Mutating an antibody Fv against Acinetobacter alkyl hydroperoxide reductase subunit F

The target was alkyl hydroperoxide reductase subunit F from Acinetobacter, possibly a single domain of it: MLDTNTSAQLKTLLERLESPIEIVASLNGSDKSDKIKELVTEIAALSDQVTARFDGQNDRKPSFGIAKVGEQPRVFFAGLPMGHEFTSLILALLQVSGLCTESF

The starting binder was an antibody Fv: VH: QVQLVQSGAEVKKPGASVKVSCKASGYTFTDYIINWMRQAPGQGLEWMGWINPGSGDTTYADKFQGRVTFTLDTSISTAYMELSRLRSDDTAVYYCARNLAPWLLVLGYWGQGTLVTVSS VL: DVVMTQSPLSLPVTLGQPASISCRSSQSPPRPYEYLLNHWYLQKPGQSPQLLIYLVSFRASGVPDRFSGSGSGTDFTLKISRVEAEDVGVYYCMQSLHGTATFGQGTKLEIK

Here is the predicted structure of the unmutated complex.
């Protein structure tokens, strides 16, 4: 799903994650669920600080959430992020890990 | 190696138009957005808009809407910026710049700039 | 319209000393993580601008680690831990929210 240039760029960005993060997908049997599973799996493969699980119980399906490991998801996507939503996904991965957050 | 090479300096009279070219090399031209900026003498940077060479889509900053047009010649990997009805305060160095990534508006690679002087 | 406000506009610094430049956005982003769409450029005398920091804190290729960026919400900071002569120029912050770009006014860094 990710092309070679995007994978390389994302791998570089994910080196700067400040905490391990987890992507939790809530899937149904749809084609969109299969594509979400593929995308999330590809992203997790780019960094050992990113894990994925597919046992999410969100009422909205298909969807996925992003969390620091050990915390509840803080950002949710209600479908396959395409176009400008892909930028939002990458920003969310970075932000949830704590990147560039100064003390509150 | 990504390069953006712009056309040479121009001197124009008020009311004329100018067309600046930006020739790209070292990457697949249609994969990355080209932005246009300008900088009046002694002043800051001002974003004018962008063109997507893959789709032909454009976005123009409100200030330039109606006076600026971005075009392409993909056969020679070249973007163009045309500014019409020139005024003396359009005197500036004009820059093209490519996005760092297809999905991220960050001006990663810049042309050398083109001085446009508008005077009577 | 978003306005990006830099402070200070002029920054004389002694060689080897730290420097800090602030940038403030006039509007909070619609989504919390969109504050990351804040970047810094350096324009050295007589040159085109060059990318310095992107996504608040990522250094562009070839940028020394004495440059660092931070920020959240509407407030962003560029720091230089030890200013060198080659750091002279005008620093611009930029926000790329909503598929458009807005520059700050610039901060001229000079060696005193």
């Amino acid at each position: 799903m990710l092309d070679t240039n995007t994978s390389a760029q994302l791998k570089t960005l994910l080196e700067r994650l400040e905490s391990p993060i987890e992507i939790v997908a809530s899937l149904n049997g749809s084609d969109k669920s299969d594509k979400i599973k593929e995308l999330v799996t590809e992203i997790a493969a780019l960094s050992d600080q990113v894990t994925a699980r597919f046992d999410g119980q969100n009422d909205r399906k298909p969807s996925f959430g992003i969390a620091k490991v050990g915390e509840q998801p803080r950002v949710f996507f209600a479908g396959l992020p395409m176009g400008h939503e892909f930028t939002s996904l990458i920003l969310a991965l970075l932000q949830v890990s704590g990147l560039c957050t100064e003390s509150f | 190696q990504v390069q953006l090479v712009q056309s040479g300096a121009e001197v124009k009279k008020p009311g004329a138009s100018v067309k600046v070219s930006c020739k790209a090399s070292g990457y697949t031209f249609t994969d990355y957005i080209i932005n246009w900026m300008r900088q009046a003498p002694g002043q800051g940077l001002e974003w004018m808009g962008w063109i997507n060479p893959g789709s032909g889509d454009t976005t123009y900053a409100d200030k330039f809407q109606g006076r600026v047009t971005f075009t392409l010649d993909t056969s020679i990997s070249t973007a163009y910026m045309e500014l019409s009805r020139l005024r003396s305060d359009d005197t500036a160095v004009y820059y093209c710049a490519r996005n760092l990534a297809p999905w991220l508006l960050v001006l990663g690679y810049w042309g050398q700039g083109t001085l446009v002087t508008v005077s009577s | 319209d978003v306005v990006m406000t830099q402070s200070p506009l002029s920054l004389p610094v002694t060689l080897g000393q730290p420097a800090s430049i602030s940038c403030r956005s006039s509007q909070s982003p619609p989504r919390p993580y969109e504050y990351l769409l804040n970047h810094w450029y350096l324009q050295k005398p007589g040159q085109s601008p060059q990318l310095l920091i992107y996504l608040v804190s990522f250094r562009a290729s070839g940028v020394p680690d004495r440059f660092s960026g931070s920020g959240s919400g509407t407030d962003f900071t560029l720091k230089i831990s030890r200013v060198e002569a080659e750091d002279v120029g005008v620093y611009y912050c930029m926000q790329s929210l909503h598929g458009t770009a807005t520059f700050g006014q610039g901060t001229k860094l000079e060696i005193k």

Binder residues are marked HC (heavy chain) or LC (light chain), and unmarked residues belong to the target. Numbering runs sequentially along each chain and follows no antibody scheme. Every structure and every effect on binding came from computational prediction, and none was measured.

The site was mostly helical. Target L13, F86, I90, L91 and L94 offered a nonpolar surface, extended by strand residue V75 and loop residues L99 and C100. Polar groups came from Q9, R16, T87, S88 and Q95. The starting Fv met this surface with CDR-H3, CDR-L1 and CDR-L2. Each mutant was built on, and compared with, the best design so far, called the baseline.

LC L36H + LC L55Y replaced two leucines, the first lying against target L91 and C100, the second against L13. This mutant was predicted to bind far more weakly than the baseline and was dropped. It could not be placed reliably on the target, so its contacts were unknown. Larger, more polar rings probably suited these nonpolar patches poorly, though either mutation could have been responsible.

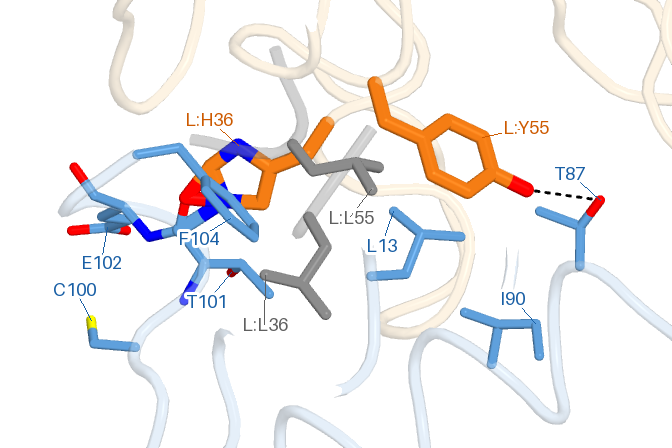
LC L36H + LC L55Y near target L13, I90 and C100, with old side chains in gray, new ones in orange and target residues in blue. Throughout, dashed lines are the polar contacts of just the one model drawn; the discussion ignores those that don't recur across predictions.

LC L55V + LC F58Y altered CDR-L2, where the leucine touched target L13 and the phenylalanine sat among L13, R16, L94 and L99. Our calculations indicated that the pair disfavored complex formation, and the baseline stayed. No trustworthy pose emerged. Valine may have fallen short of L13, or the tyrosine hydroxyl may have lacked a partner in largely nonpolar surroundings.

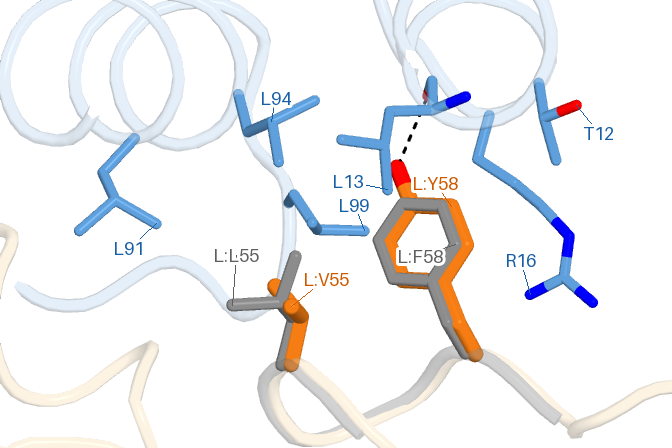
LC L55V + LC F58Y with target L13, R16, L94 and L99.

HC W103V + LC Y33H changed two aromatics. The CDR-H3 tryptophan covered target L13, F86, T87 and I90 and made a backbone hydrogen bond with T87, while the CDR-L1 tyrosine rested on V75, S88, L91, A92 and Q95. In predicted binding, the advantage went to the baseline by a wide margin. The mutant's placement was uncertain, but a small valine and a polar histidine plausibly could not replace so much buried surface.

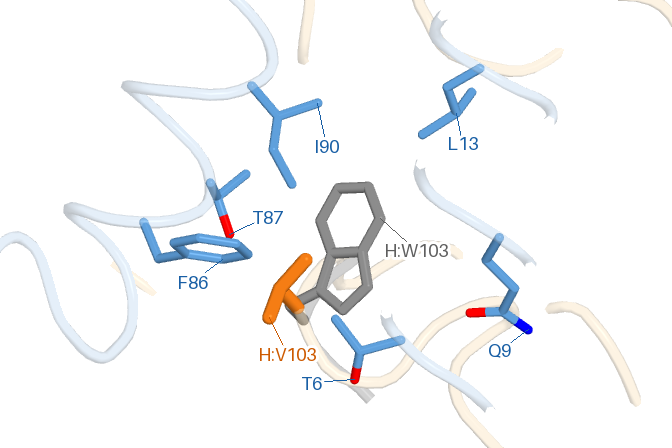
HC W103V with target L13, F86, T87 and I90.

LC Y33F + LC L37F removed that same tyrosine's hydroxyl and enlarged a CDR-L1 leucine that leaned on target L91. With these mutations, the binder was expected to grip far worse, and they were discarded. There was no dependable structure to inspect. Since both positions met L91, a second ring might have crowded the first.

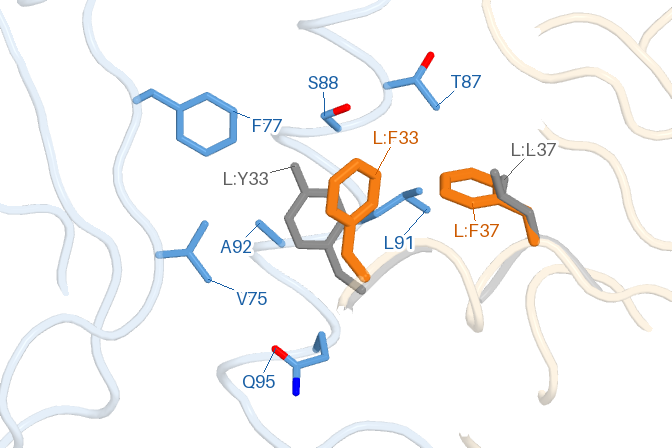
LC Y33F + LC L37F, overlaid on the baseline pose, with target V75, S88, L91 and Q95.

HC Y32H + LC L37E changed a CDR-H1 tyrosine that grazed target N5 and Q9, along with the leucine on L91. The mutant was predicted to bind about as well as the baseline, which was retained. The histidine made no lasting contact, whereas the glutamate still lay against L91. Its methylene groups may have supplied the packing while its charge stayed in solvent.

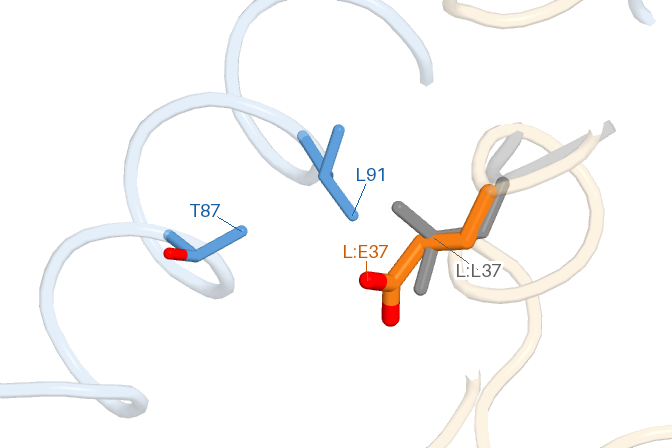
LC L37E with target T87 and L91.

HC P102S + LC P32S replaced a CDR-H3 proline that brushed target Q9 and a CDR-L1 proline with no consistent contact. Our calculations indicated that the pair favored complex formation, and it became the baseline. LC S32 now hydrogen-bonded to target Q95, while HC S102 lightly touched T6. The new bond was a plausible source of the gain. However, replacing proline also frees the backbone, here beside HC W103 and LC Y33, so neither mutation could be credited alone.

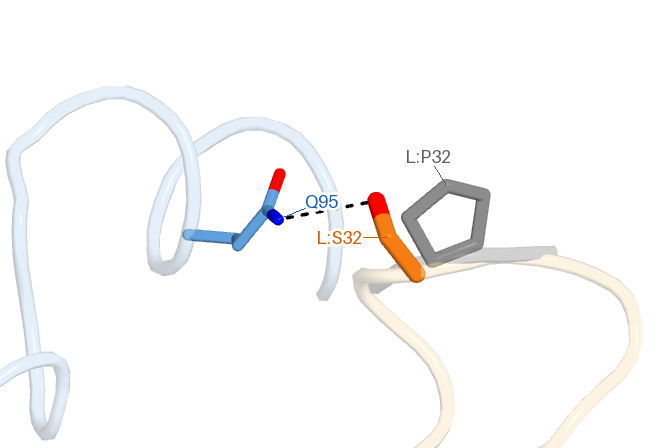
LC P32S with target Q95.

HC S55D + LC P30L changed residues in CDR-H2 and CDR-L1, neither in regular contact with the target. Against the baseline, computed binding came out roughly a tie, and the pair was not kept. The new side chains did not engage the target either, which probably explained the indifference.

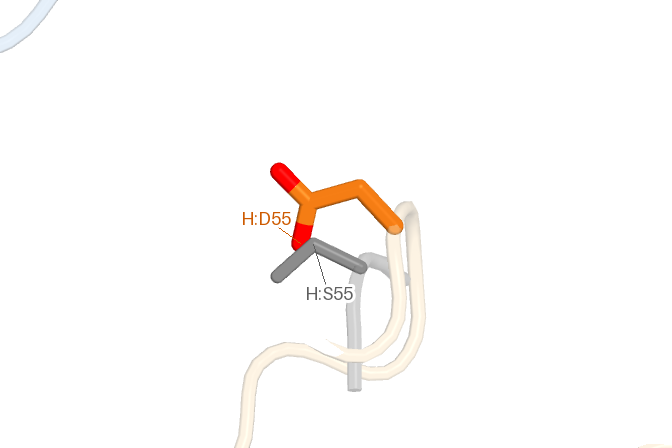
HC S55D, with no target residue near enough to be drawn.

LC Y33F + LC S57Y revisited the tyrosine on the patch around target L91 and replaced a CDR-L2 serine that hydrogen-bonded to R16. With this pair, the modelled grip was worse, so the baseline stood. LC F33 kept the tyrosine's packing partners, but LC Y57 gave up R16 and lay against L99.

Elsewhere, the hydrogen bonds from LC R31 to target S88 and from LC Y35 to the L99 backbone disappeared, as did the contact of LC V56 with C100. HC S102 gained a hydrogen bond to T6, and LC L36 reached L99. Losing the bonding to R16 was a reasonable suspect, though the missing hydroxyl at LC position 33 could also have mattered.

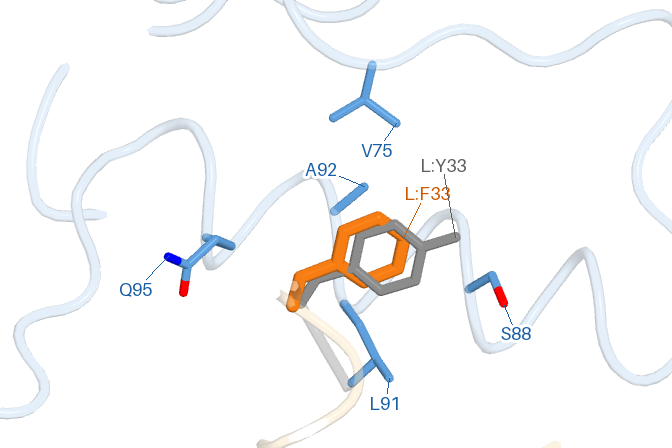
LC Y33F with target V75, S88, L91, A92 and Q95.

HC I33Y + LC V56L enlarged a CDR-H1 isoleucine with no stable target contact and a CDR-L2 valine that rested on target C100. The mutant was expected to bind more weakly than the baseline and was set aside. Neither new residue held a contact, and LC S57 lost a hydrogen bond to R16. The longer leucine may have shifted CDR-L2 and disturbed its neighbor.

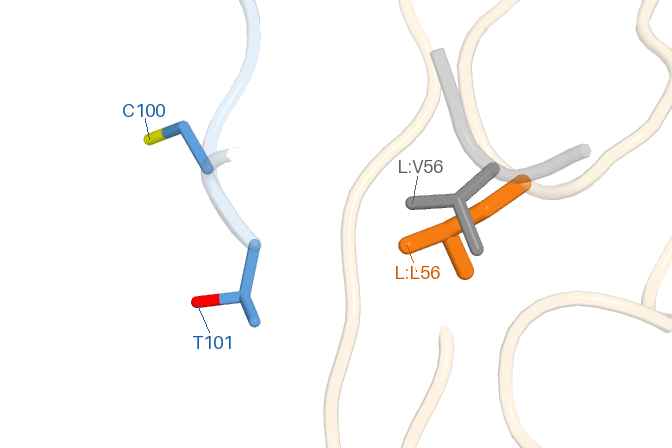
LC V56L with target C100 and T101.

HC L107F + LC N38R changed positions in CDR-H3 and CDR-L1 that had no persistent contact with the target. By our calculations the pair favored complex formation, and it was carried forward as the baseline. HC F107 still did not engage the target, and LC R38 only grazed C100. The hydrogen bonds from LC R31 to S88 and from LC Y35 to the L99 backbone were lost, which suggested that they were dispensable. The contacts did not explain the gain.

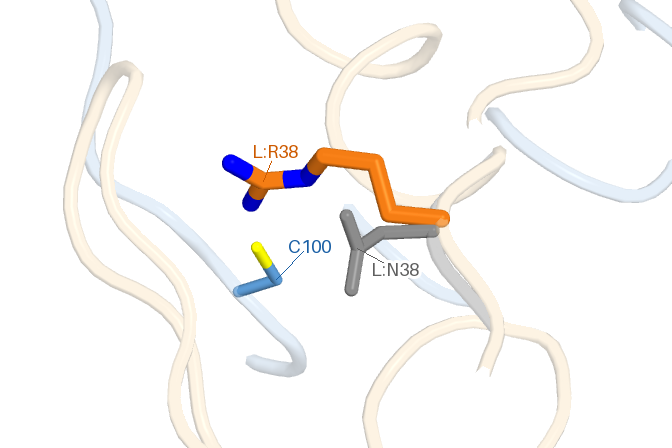
LC N38R with target C100.

HC L104R + LC Y54R put arginines in place of a CDR-H3 leucine that skimmed target T87 and a framework tyrosine that skimmed L13. The predicted advantage lay heavily with the baseline, and the mutant found no convincing pose. Charged groups are costly to strip of water, so one or both arginines may have sat too near the nonpolar surface.

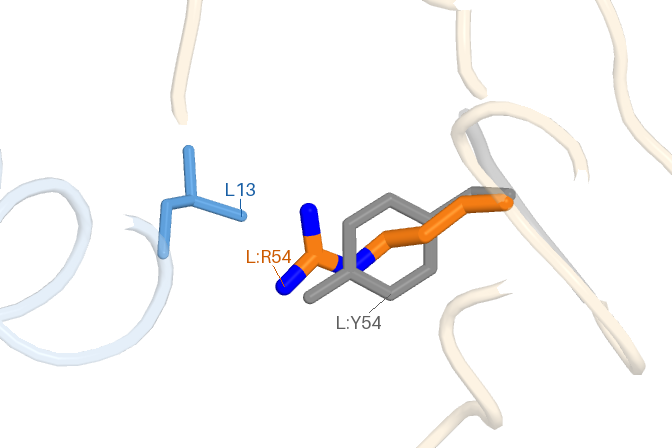
LC Y54R, overlaid on the baseline pose, with target L13.

HC W103S + LC Y33L returned to the tryptophan spanning target L13, F86, T87 and I90, by now also hydrogen-bonded to Q9, and the tyrosine on the patch around L91. With these mutations, the binder was predicted to hold the target far less well, and they were rejected. No reliable complex was obtained. As with valine and histidine earlier, smaller side chains probably left too much surface uncovered, although the two losses could not be separated.

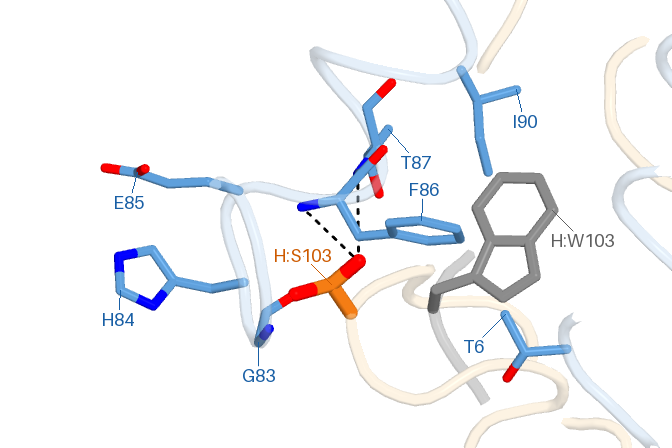
HC W103S with target T6, F86, T87 and I90.

LC S32G + LC Y54I changed the serine bonded to target Q95 and the framework tyrosine at the edge of L13. Binding was predicted to be much weaker than for the baseline, which remained in place. The new contacts could not be assigned. Glycine has no hydroxyl to offer Q95 and loosens a loop, while isoleucine might have supported the adjacent CDR-L2 less well than a ring.

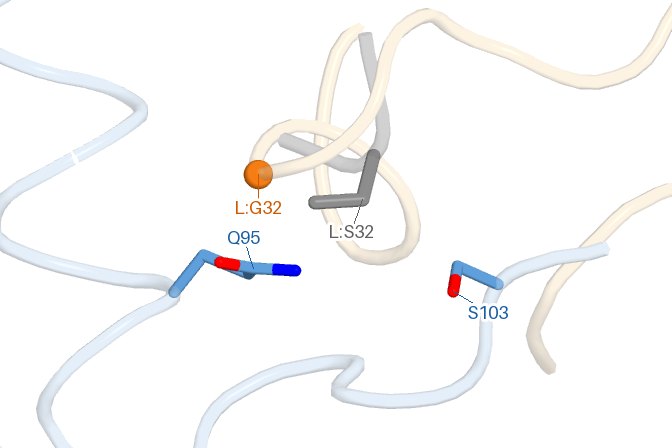
LC S32G, overlaid on the baseline pose, with target Q95 and S103.

HC S102Y + LC F58Y placed tyrosines at a serine that lightly touched target T6 and at the phenylalanine among L13, R16, L94 and L99. Our calculations indicated that this strongly disfavored complex formation, and the mutant was dropped. Its pose was unresolved. Both mutants carrying LC F58Y had fared poorly, consistent with an unwelcome hydroxyl, though extra bulk beside HC W103 was another possible cause.

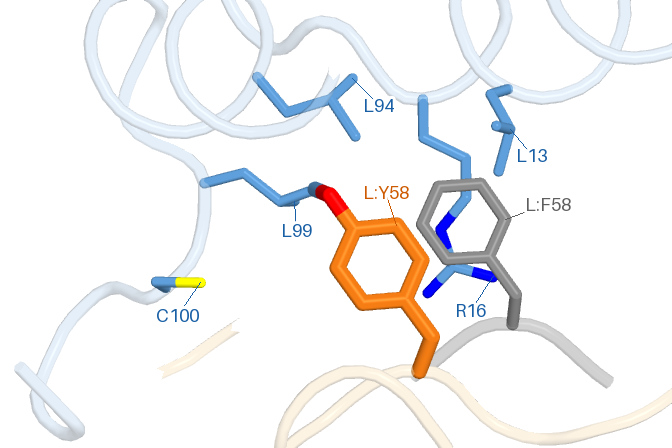
LC F58Y with target L13, R16, L94, L99 and C100.

LC S32N + LC F58I exchanged the partner of target Q95 and that same phenylalanine. In computed binding, the baseline kept a large advantage. The mutant could not be positioned with confidence. Branched isoleucine probably could not fill the space of a flat ring, and asparagine may have had an unsuitable reach for Q95.

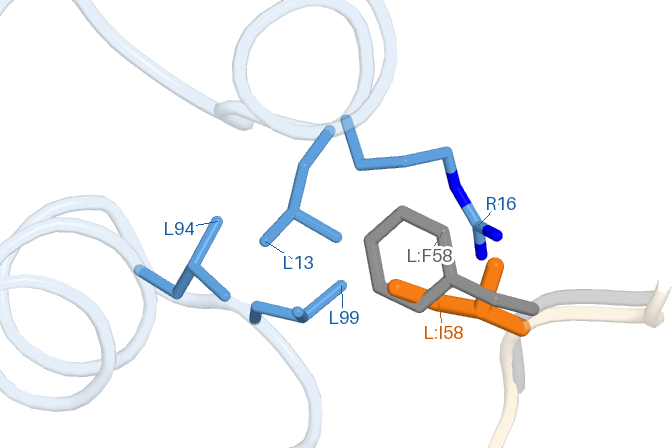
LC F58I with target L13, R16, L94 and L99.

LC R31V + LC Y35F altered two CDR-L1 residues. The arginine had begun with a salt bridge to target E85 but no longer held any contact, and the tyrosine now lay against target F104. With this pair, the predicted grip was about the same, and the baseline was kept. LC V31 made no lasting contact, and LC F35 merely brushed C100. Neither the charge nor the hydroxyl appeared to contribute much by this stage.

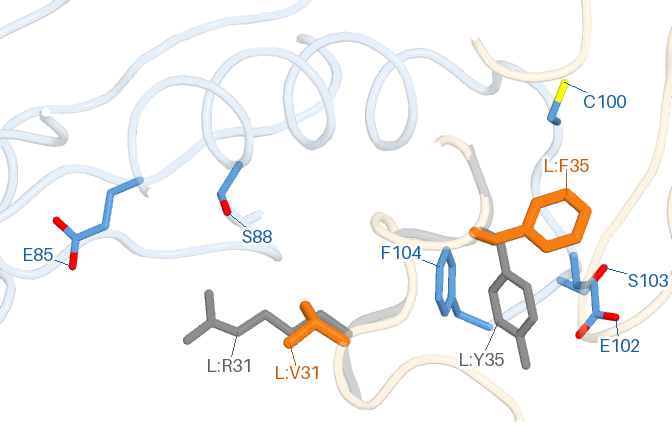
LC R31V + LC Y35F with target E85, S88, C100 and F104.

The best design overall was the starting Fv with HC P102S + HC L107F + LC P32S + LC N38R: VH: QVQLVQSGAEVKKPGASVKVSCKASGYTFTDYIINWMRQAPGQGLEWMGWINPGSGDTTYADKFQGRVTFTLDTSISTAYMELSRLRSDDTAVYYCARNLASWLLVFGYWGQGTLVTVSS VL: DVVMTQSPLSLPVTLGQPASISCRSSQSPPRSYEYLLRHWYLQKPGQSPQLLIYLVSFRASGVPDRFSGSGSGTDFTLKISRVEAEDVGVYYCMQSLHGTATFGQGTKLEIK

It was predicted to bind far better than the start, with moderate confidence in its modelled interface.

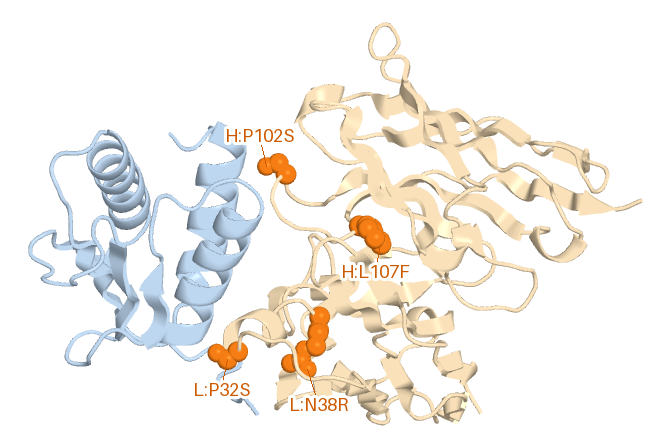
The final complex, with the target in pale blue, the binder in pale orange and side chains that differ from the start as orange spheres.

For this target, the predictions favored three aromatic anchors: tryptophan at HC 103 over target L13, F86, T87 and I90, tyrosine at LC 33 over V75, S88, L91, A92 and Q95, and phenylalanine at LC 58 among L13, R16, L94 and L99. Leucines at LC 36 and LC 55 added nonpolar packing, while LC 37 could meet L91 with either leucine or glutamate. Small polar side chains suited the polar partners, with LC S32 bonding to Q95 and LC S57 to R16. Serine at HC 102, phenylalanine at HC 107 and arginine at LC 38 accompanied the gains with little or no direct contact.

The predictions went against mutants that shrank the anchors, added a hydroxyl at LC 58, put rings in place of the packing leucines, enlarged LC V56 or LC S57, or replaced the lightly touching LC Y54 and HC L104. Because all mutations came in pairs, each of these single-position preferences remained an inference.